The target was a 4-hydroxyphenylacetate decarboxylase small gamma subunit N-terminal domain-containing protein from Bacteroidia.

Target sequence, possibly one domain of the protein: MEERIYRNSLNYIPIDVAKGIDRKTGKRVNADDLDPNYERMPKCMHCENFTLNKDKIGLGLCRMGKEFIAYPDMAAITCTGYKEKVS

Starting nanobody, numbered sequentially along the chain: QVQLVESGGGVVQPGRSLRLSCAASGSISRLFRMGWYRQAPGKQRELVASIASNGRPPNYADSVKGRFTISRDNSKNTMYLQMNSLKPEDTAVYYCYAYVLGGGGGGYGLLDDYWGQGTQVTVSS

Predicted complex (target, then binder):
Amino acid sequence: MEERIYRNSLNYIPIDVAKGIDRKTGKRVNADDLDPNYERMPKCMHCENFTLNKDKIGLGLCRMGKEFIAYPDMAAITCTGYKEKVS
Amino acid sequence: QVQLVESGGGVVQPGRSLRLSCAASGSISRLFRMGWYRQAPGKQRELVASIASNGRPPNYADSVKGRFTISRDNSKNTMYLQMNSLKPEDTAVYYCYAYVLGGGGGGYGLLDDYWGQGTQVTVSS
Repeated sequence: MEERIYRNSLNYIPIDVAKGIDRKTGKRVNADDLDPNYERMPKCMHCENFTLNKDKIGLGLCRMGKEFIAYPDMAAITCTGYKEKVS
Repeated sequence: QVQLVESGGGVVQPGRSLRLSCAASGSISRLFRMGWYRQAPGKQRELVASIASNGRPPNYADSVKGRFTISRDNSKNTMYLQMNSLKPEDTAVYYCYAYVLGGGGGGYGLLDDYWGQGTQVTVSS
């Protein structure tokens, strides 16, 4: 289970590796601070169409129509084919 | 432009249940997520529960886990919050919200936020 910090949050707009903006308030926040209104950012690794490449660290395949290379940590908020995995 | 219509609030005794509804209409083809915030007197608005447009996975505040259940009827674009075992601490105005992917709004980032008018929930003996 991912930590409920801004780095993992739907509310987070990153500026750099350590900080960003809370989209609900417009205020600057640290990436590792707890987000009191945390909602998980959907990522390719959370998607049914994504398969991690067992032979290459940090890479996978997305099968949203044609196959293409994808990163597990890539944000999926704009992905039209996103389909949450069933636990 | 999205319209959110809440219903189901009221006054109940502790330990009883209420079911809130929120119907979404308008430009909702890119509806990303719906949920509930609440605001008690003298407190900041806080997230209660939310659910993605495909119904998975629900997110709950720790204070309501095991007592509240959020669900969605995609055919009616209506979200429900079943609130069981209500406590005086649950007294608040409950606001339905929706996040829509559009990028044309006045907010930050890619999501536009829409809010209902709120419905009062009062838990009192």

All structures and binding outcomes here came from computation, and none was measured.

Round 1 made the edit Arg56Val in the nanobody's CDR2, and predicted binding was improved. Arg56 had rested against the target's Glu84, whereas valine lay against target Tyr82, which the binder's Asn54 now reached too. A compact hydrophobic side chain may have suited that aromatic neighbor better than a long, flexible one. This variant became the working design.

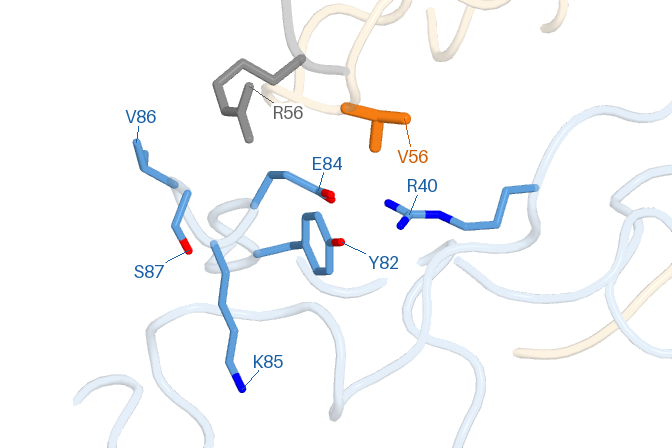
Arg56Val near target Tyr82 and Glu84, with the old side chain in gray, the new one in orange and target residues in blue. These views use one predicted model apiece and draw its polar contacts as dashes; the discussion ignores those that don't recur across predictions.

In round 2, Arg33Val/Tyr99Lys was predicted to diminish binding greatly, and the pair was dropped. Arg33 in CDR1 had formed a salt bridge with target Glu39. Tyr99 in CDR3 had hydrogen bonded to target Glu39 and Lys24 while also touching Leu10 and Arg23. The variant could not be placed reliably, plausibly because both edits disturbed the grip on the same glutamate.

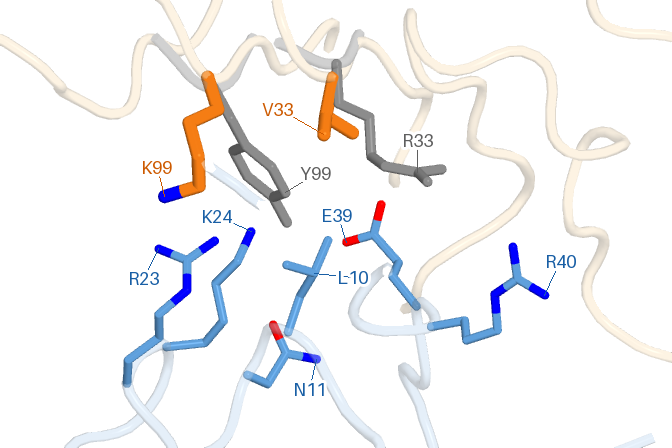
Arg33Val/Tyr99Lys laid onto the earlier pose, with target Leu10, Arg23, Lys24 and Glu39.

Round 3 tried Tyr97Leu/Tyr99Val/Leu101Ala in CDR3, and predicted binding was sharply reduced. Both tyrosines had hydrogen bonded to target Glu39, which leucine and valine side chains cannot do, and alanine shortened a residue that had leaned on target Ile77. No dependable pose emerged to apportion the loss, and the set was discarded.

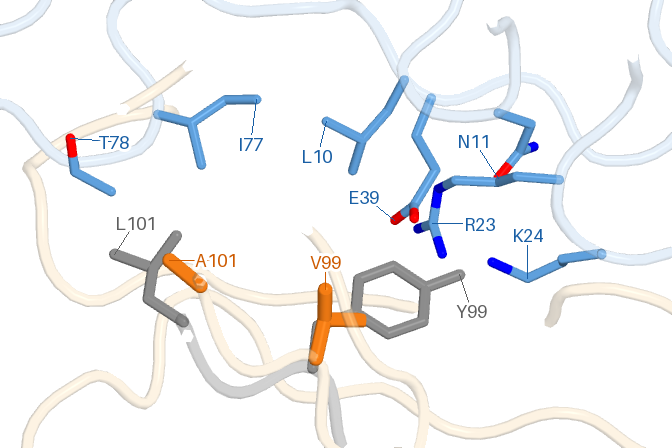
Tyr99Val/Leu101Ala with target Leu10, Lys24, Glu39 and Ile77.

With Leu101Ile alone in round 4, predicted binding was essentially unchanged. Isoleucine kept the contact with target Ile77 and added Thr78. Either hydrophobic shape apparently served in this pose, and the working design kept leucine.

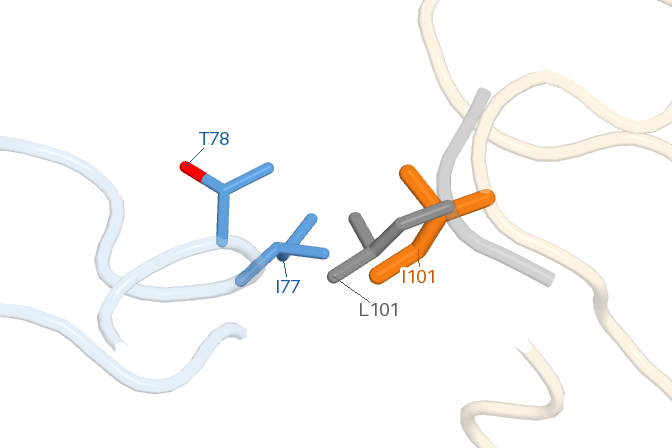
Leu101Ile beside target Ile77 and Thr78.

Leu111Pro, the CDR3 edit of round 5, was predicted to diminish binding and was not kept. Leucine had nestled against target Leu10, Ile77 and Arg23, but proline only grazed Ile77 and Thr78. The pose shifted, taking the binder's Phe32 off target Ile77 and bringing its Arg33 near the like charge of target Arg40. Proline probably lacked the reach to cover this largely hydrophobic patch, and may also have constrained the loop.

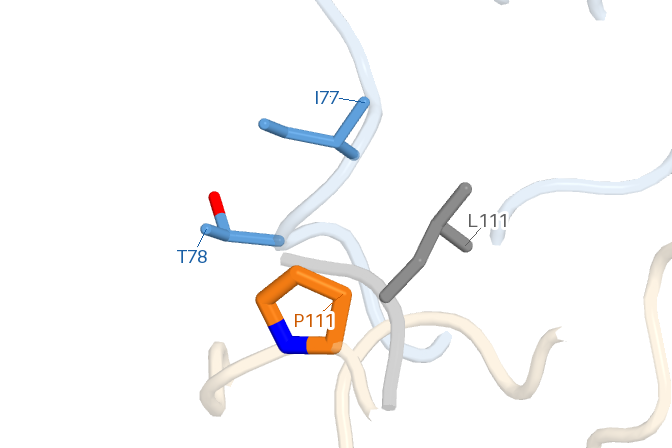
Leu111Pro with target Ile77 and Thr78, the old binder laid onto the new pose.

Round 6 combined Phe32Trp/Val56Arg, and predicted binding was reduced. Tryptophan in CDR1 touched the same target residues as phenylalanine: Leu10, Pro42 and Ile77. The restored arginine formed a salt bridge with target Glu84, but the CDR2 contacts with target Tyr82 disappeared. Undoing round 1 could have explained the decline by itself, so tryptophan's effect remained unclear. Neither edit was retained.

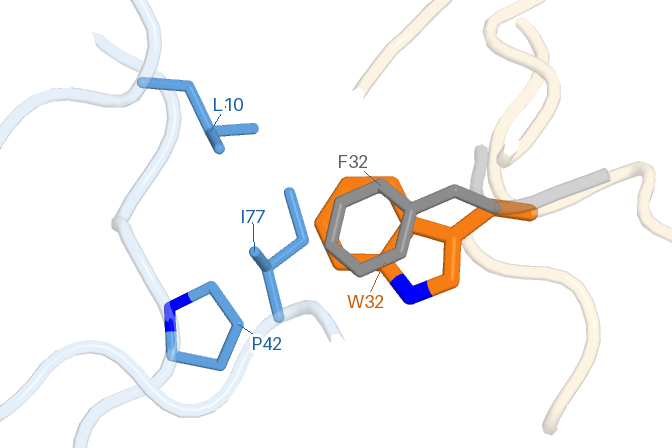
Phe32Trp among target Leu10, Pro42 and Ile77.

For Asn54Trp/Val56Arg/Tyr108Ile in round 7, predicted binding was reduced as well, and the working design stood. Trp54 spread across target Pro42, Tyr82 and Glu84, while Arg56 paired with Glu84 but sat near the positive target Arg40. In CDR3, Tyr108 had covered target Tyr12, Ile13, Pro14 and Met41, whereas isoleucine only brushed Arg23 and Met41. The effects could not be separated, though again a salt bridge at position 56 did not bring a net gain.

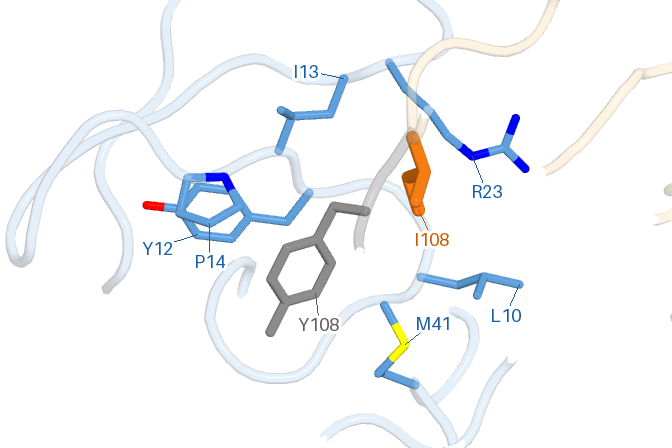
Tyr108Ile near target Tyr12, Ile13, Pro14, Arg23 and Met41.

Round 8 tested Asp113Tyr in CDR3, which was predicted to diminish binding. Aspartate had formed salt bridges with target Arg23 and Lys24. Tyrosine lay against Arg23 and hydrogen bonded to its backbone, but offered no negative charge, and the binder's Tyr99 lost its hold on target Glu39. New framework contact from Tyr37 to target Lys24 evidently did not compensate, so aspartate stayed.

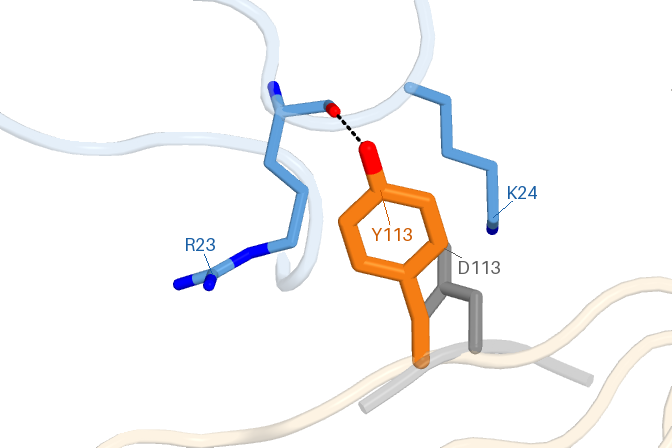
Asp113Tyr beside target Arg23 and Lys24.

Predicted binding was greatly reduced by Phe32Tyr/Tyr99Arg in round 9, and both edits were abandoned. The modelled pose was too uncertain to interpret. Tyrosine brought a hydroxyl to a position that had faced the nonpolar target Leu10, Pro42 and Ile77. Arginine might have paired with target Glu39, but it replaced a ring that had also adjoined target Arg23 and Lys24, where another positive charge was probably unwelcome.

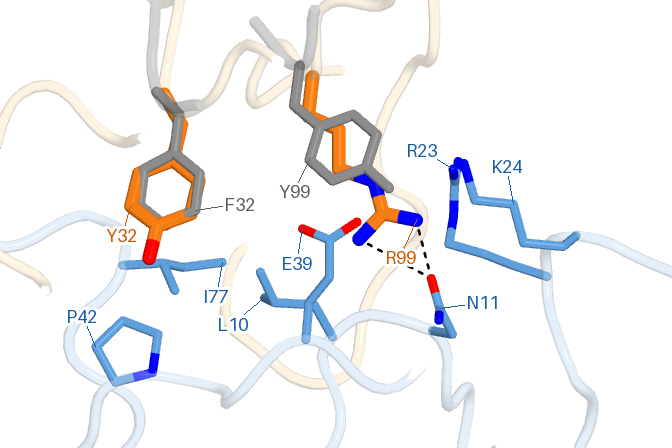
Phe32Tyr/Tyr99Arg with target Leu10, Arg23, Lys24, Glu39, Pro42 and Ile77.

Round 10 introduced Tyr108Phe/Leu111His/Asp113Lys, which was predicted to diminish binding severely and was set aside. No trustworthy pose was found. Phenylalanine was a conservative change, but histidine made the contact with target Leu10 and Ile77 more polar, and lysine reversed the charge that had faced target Arg23 and Lys24. Those last edits seemed the likelier causes, though neither was tested alone.

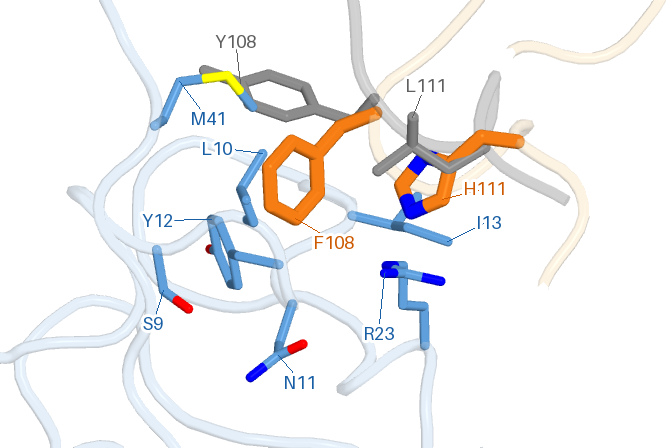
Tyr108Phe/Leu111His laid onto the earlier pose, with target Leu10, Tyr12, Ile13, Arg23 and Met41.

After Gly107Arg/Tyr108Thr in round 11, predicted binding was about the same. Glycine had only skimmed target Ala75 and Ile77, and arginine found no lasting partner. Threonine exchanged the tyrosine's broad contact around target Tyr12 and Met41 for one with Arg23. This part of CDR3 appeared tolerant in the current pose, and the working design was left as it was.

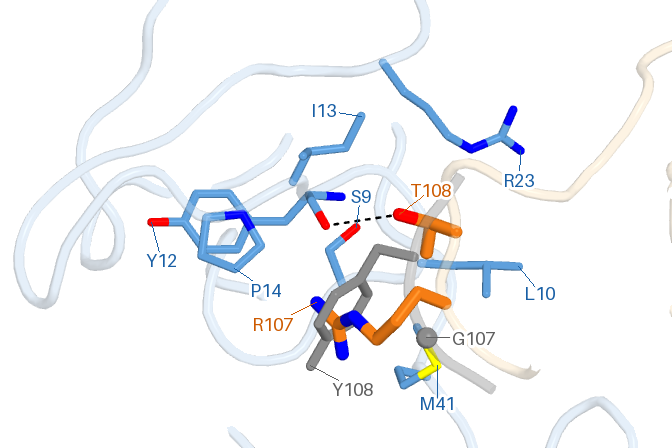
Gly107Arg/Tyr108Thr near target Tyr12, Ile13, Pro14, Arg23 and Met41.

Round 12 brought Tyr97Arg/Tyr99Asp, and predicted binding was drastically reduced. Both tyrosines that had hydrogen bonded to target Glu39 were gone, and the model settled on no convincing pose. Aspartate may have repelled that glutamate, and it could not reproduce the ring's contact with target Leu10. The pair was not carried forward.

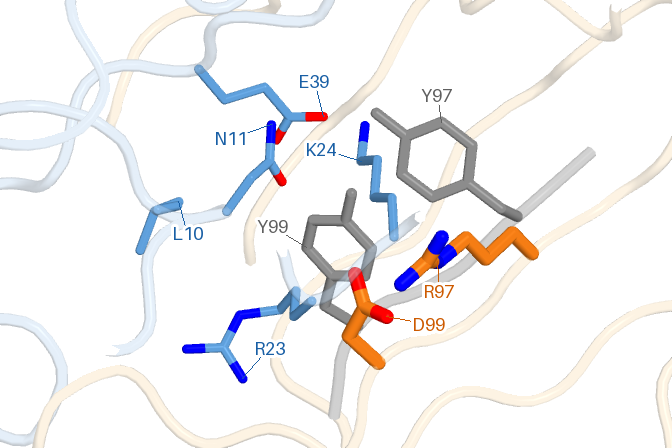
Tyr97Arg/Tyr99Asp with target Leu10, Arg23, Lys24 and Glu39.

Tyr108Leu in round 13 left predicted binding effectively unchanged and was not adopted. Like threonine, leucine touched target Arg23 in place of Tyr12, Ile13, Pro14 and Met41. As a lone edit, it suggested that the tyrosine's extensive contacts had contributed little that was irreplaceable.

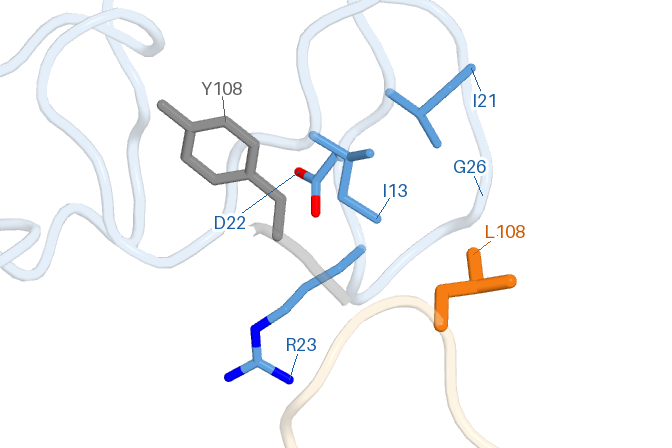
Tyr108Leu near target Ile13, Arg23 and Gly26, the old binder laid onto the new pose.

In round 14, Tyr99Phe/Gly106Ala was predicted to diminish binding, so the working design held. Phenylalanine kept the ring but lacked the hydroxyl that had hydrogen bonded to target Lys24 and Glu39. Gly106 had made only glancing contact with target Thr78. The missing hydroxyl was a plausible cause, but the pose was unreliable, and alanine could also have restricted the glycine-rich loop.

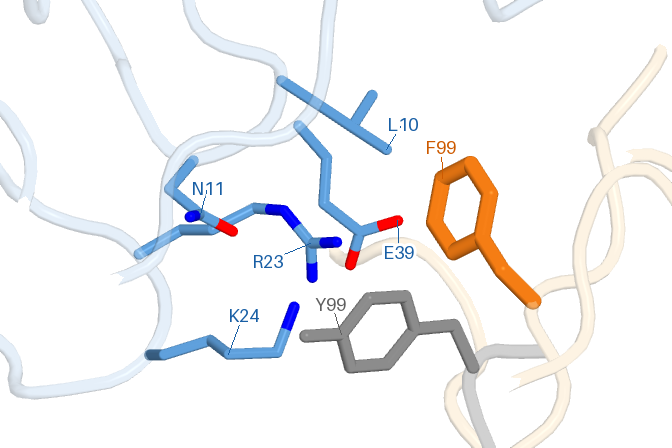
Tyr99Phe with target Leu10, Arg23, Lys24 and Glu39.

Round 15 paired Pro57Asp/Leu101Ile and was predicted to boost binding. Proline in CDR2 had rested on target Glu84, whereas aspartate formed a salt bridge with target Arg40, despite remaining near Glu84's negative charge. The pose shifted, and Ile101 reached beyond target Ile77 to Thr78, Cys79 and Thr80. The binder's Phe32 moved from target Ile77 to Tyr82, and its Arg30 met target Thr80. Since Leu101Ile alone had been neutral, the gain probably came from Asp57 or from the combination. Both edits entered the working design.

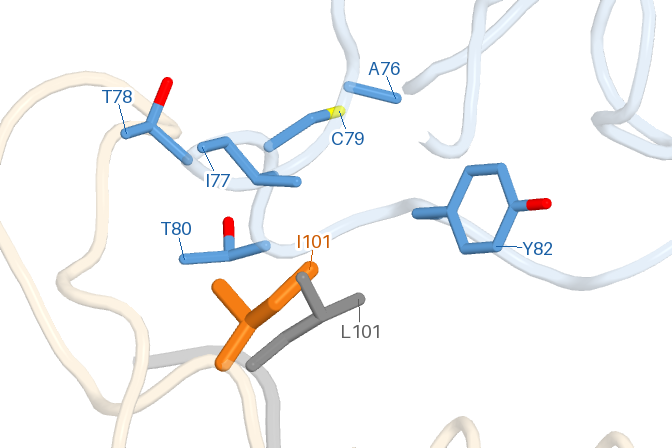
Leu101Ile along target Ile77, Thr78, Cys79 and Thr80, the old binder laid onto the new pose.

With Tyr108Gln/Leu110Trp/Asp112Leu in round 16, predicted binding was improved, and all three CDR3 edits were kept. Gln108 only brushed target Thr78 and Thr80, as tyrosine had in the shifted pose. Trp110 gained faint contact with target Ile77 and Thr78, position 112 had no steady partner before or after, and the binder's Ile101 lost target Thr78. These contacts did not explain the gain.

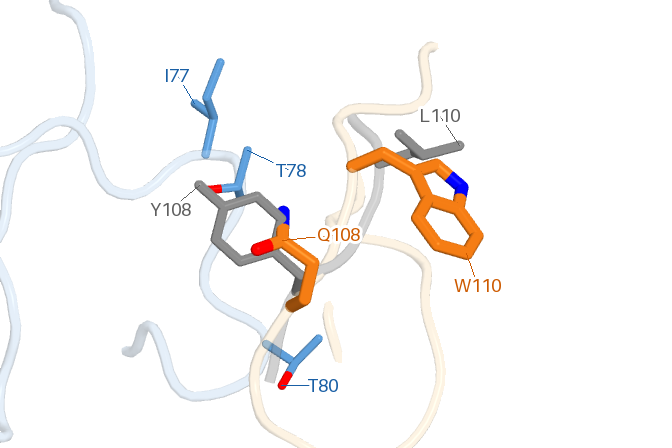
Tyr108Gln/Leu110Trp near target Ile77, Thr78 and Thr80.

Round 17 restored three original residues through Val56Arg/Ile101Leu/Gln108Tyr, and predicted binding was reduced. Arginine kept the contact valine now made with target Val86 and added a hydrogen bond to its backbone, while Tyr108 made no steady contact. Isoleucine had sat against target Ile77, Cys79, Thr80 and Tyr82, but leucine only grazed that stretch, and the binder's Phe32 lost target Tyr82. Isoleucine's shape may have mattered more in this pose, although the arginine could also have been responsible. The reversions were discarded.

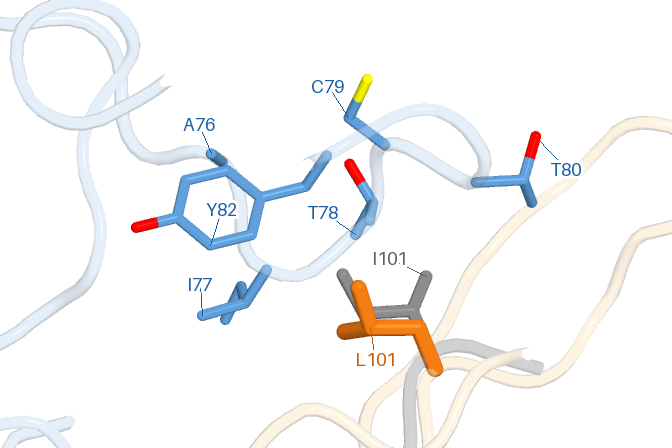
Ile101Leu beside target Ile77, Thr78, Cys79, Thr80 and Tyr82.

Phe32Leu/Asn59Tyr in round 18 was predicted to diminish binding greatly and was not retained. Leucine kept phenylalanine's contacts with target Pro42 and Tyr82. Asn59 in CDR2 had hydrogen bonded to target Arg4 and the backbone of Tyr38, whereas tyrosine merely lay against Arg4. The binder's Ile101 also lost target Cys79. The missing hydrogen bonds offered the clearest explanation, though leucine's smaller surface may have contributed.

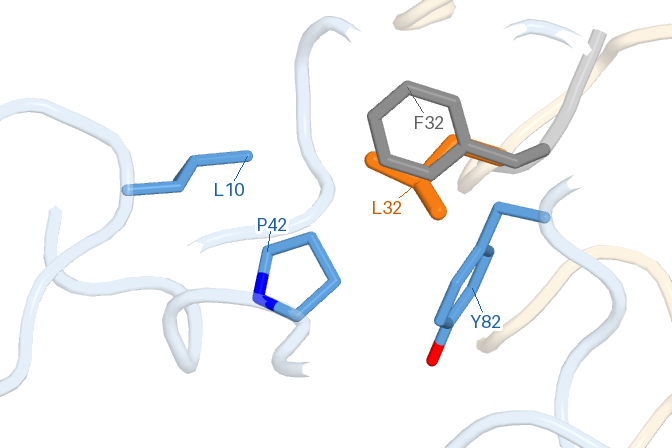
Phe32Leu with target Leu10, Pro42 and Tyr82.

Round 19 made Gly107Ser/Leu111Gln, and predicted binding was sharply reduced, so neither was kept. By now Gly107 had been hydrogen bonding through its backbone to target Thr80, while Leu111 still lay against target Leu10, Arg23 and Ile77. Neither replacement held a steady contact, and the binder's Ala52 and Asn54 came off target Glu84. Losing the hydrophobic leucine fitted round 5, but glycine may also have become important in the newer pose.

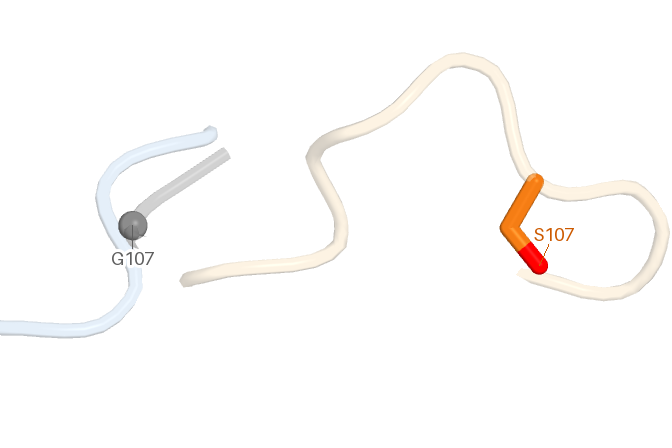
Gly107Ser, with the old binder laid onto the new pose and no target residue close enough to be drawn.

The best design overall was the working design from round 16, carrying Arg56Val/Pro57Asp/Leu101Ile/Tyr108Gln/Leu110Trp/Asp112Leu. Its predicted binding was greatly improved over the start, with moderate confidence in the modelled interface.

Final sequence: QVQLVESGGGVVQPGRSLRLSCAASGSISRLFRMGWYRQAPGKQRELVASIASNGVDPNYADSVKGRFTISRDNSKNTMYLQMNSLKPEDTAVYYCYAYVIGGGGGGQGWLLDYWGQGTQVTVSS

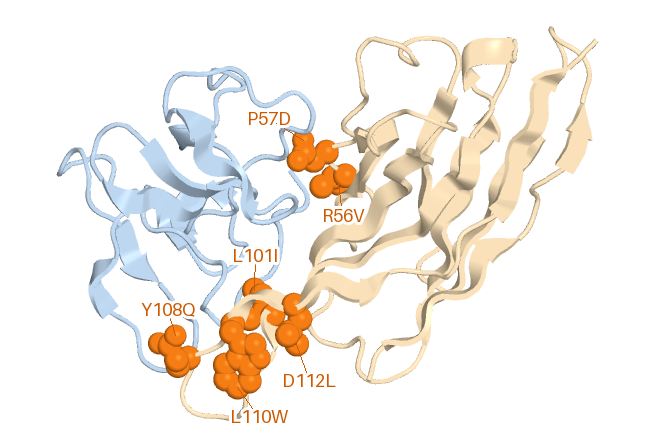
The whole final complex, with the target in pale blue, the binder in pale orange and side chains that differ from the start as orange spheres.

Against this target, the predictions favored a binder that surrounded Glu39 with polar partners: a salt bridge from its Arg33 and hydrogen bonds from its Ser50, Tyr97 and Tyr99. Every variant replacing Tyr99 fared worse, though each carried other edits too. They also favored acidic binder residues opposite the target's basic ones, with Asp113 facing Arg23 and Asp57 facing Arg40, and a small polar Asn59 for target Arg4 and the Tyr38 backbone.

The preferred nonpolar contacts came from the binder's Leu111 on target Leu10 and Ile77, Phe32 on target Pro42 and Tyr82, Ile101 along the target loop from Ile77 to Tyr82, and a compact Val56 by target Val86. In the final pose, the binder's Gly107 and Gly109 made backbone hydrogen bonds with target Thr80 and Thr78, while position 108 had tolerated varied side chains. The predictions argued against arginine at binder position 56, proline or polar residues at 111, loss of the negative charge at 113, and changes to the residues holding target Glu39.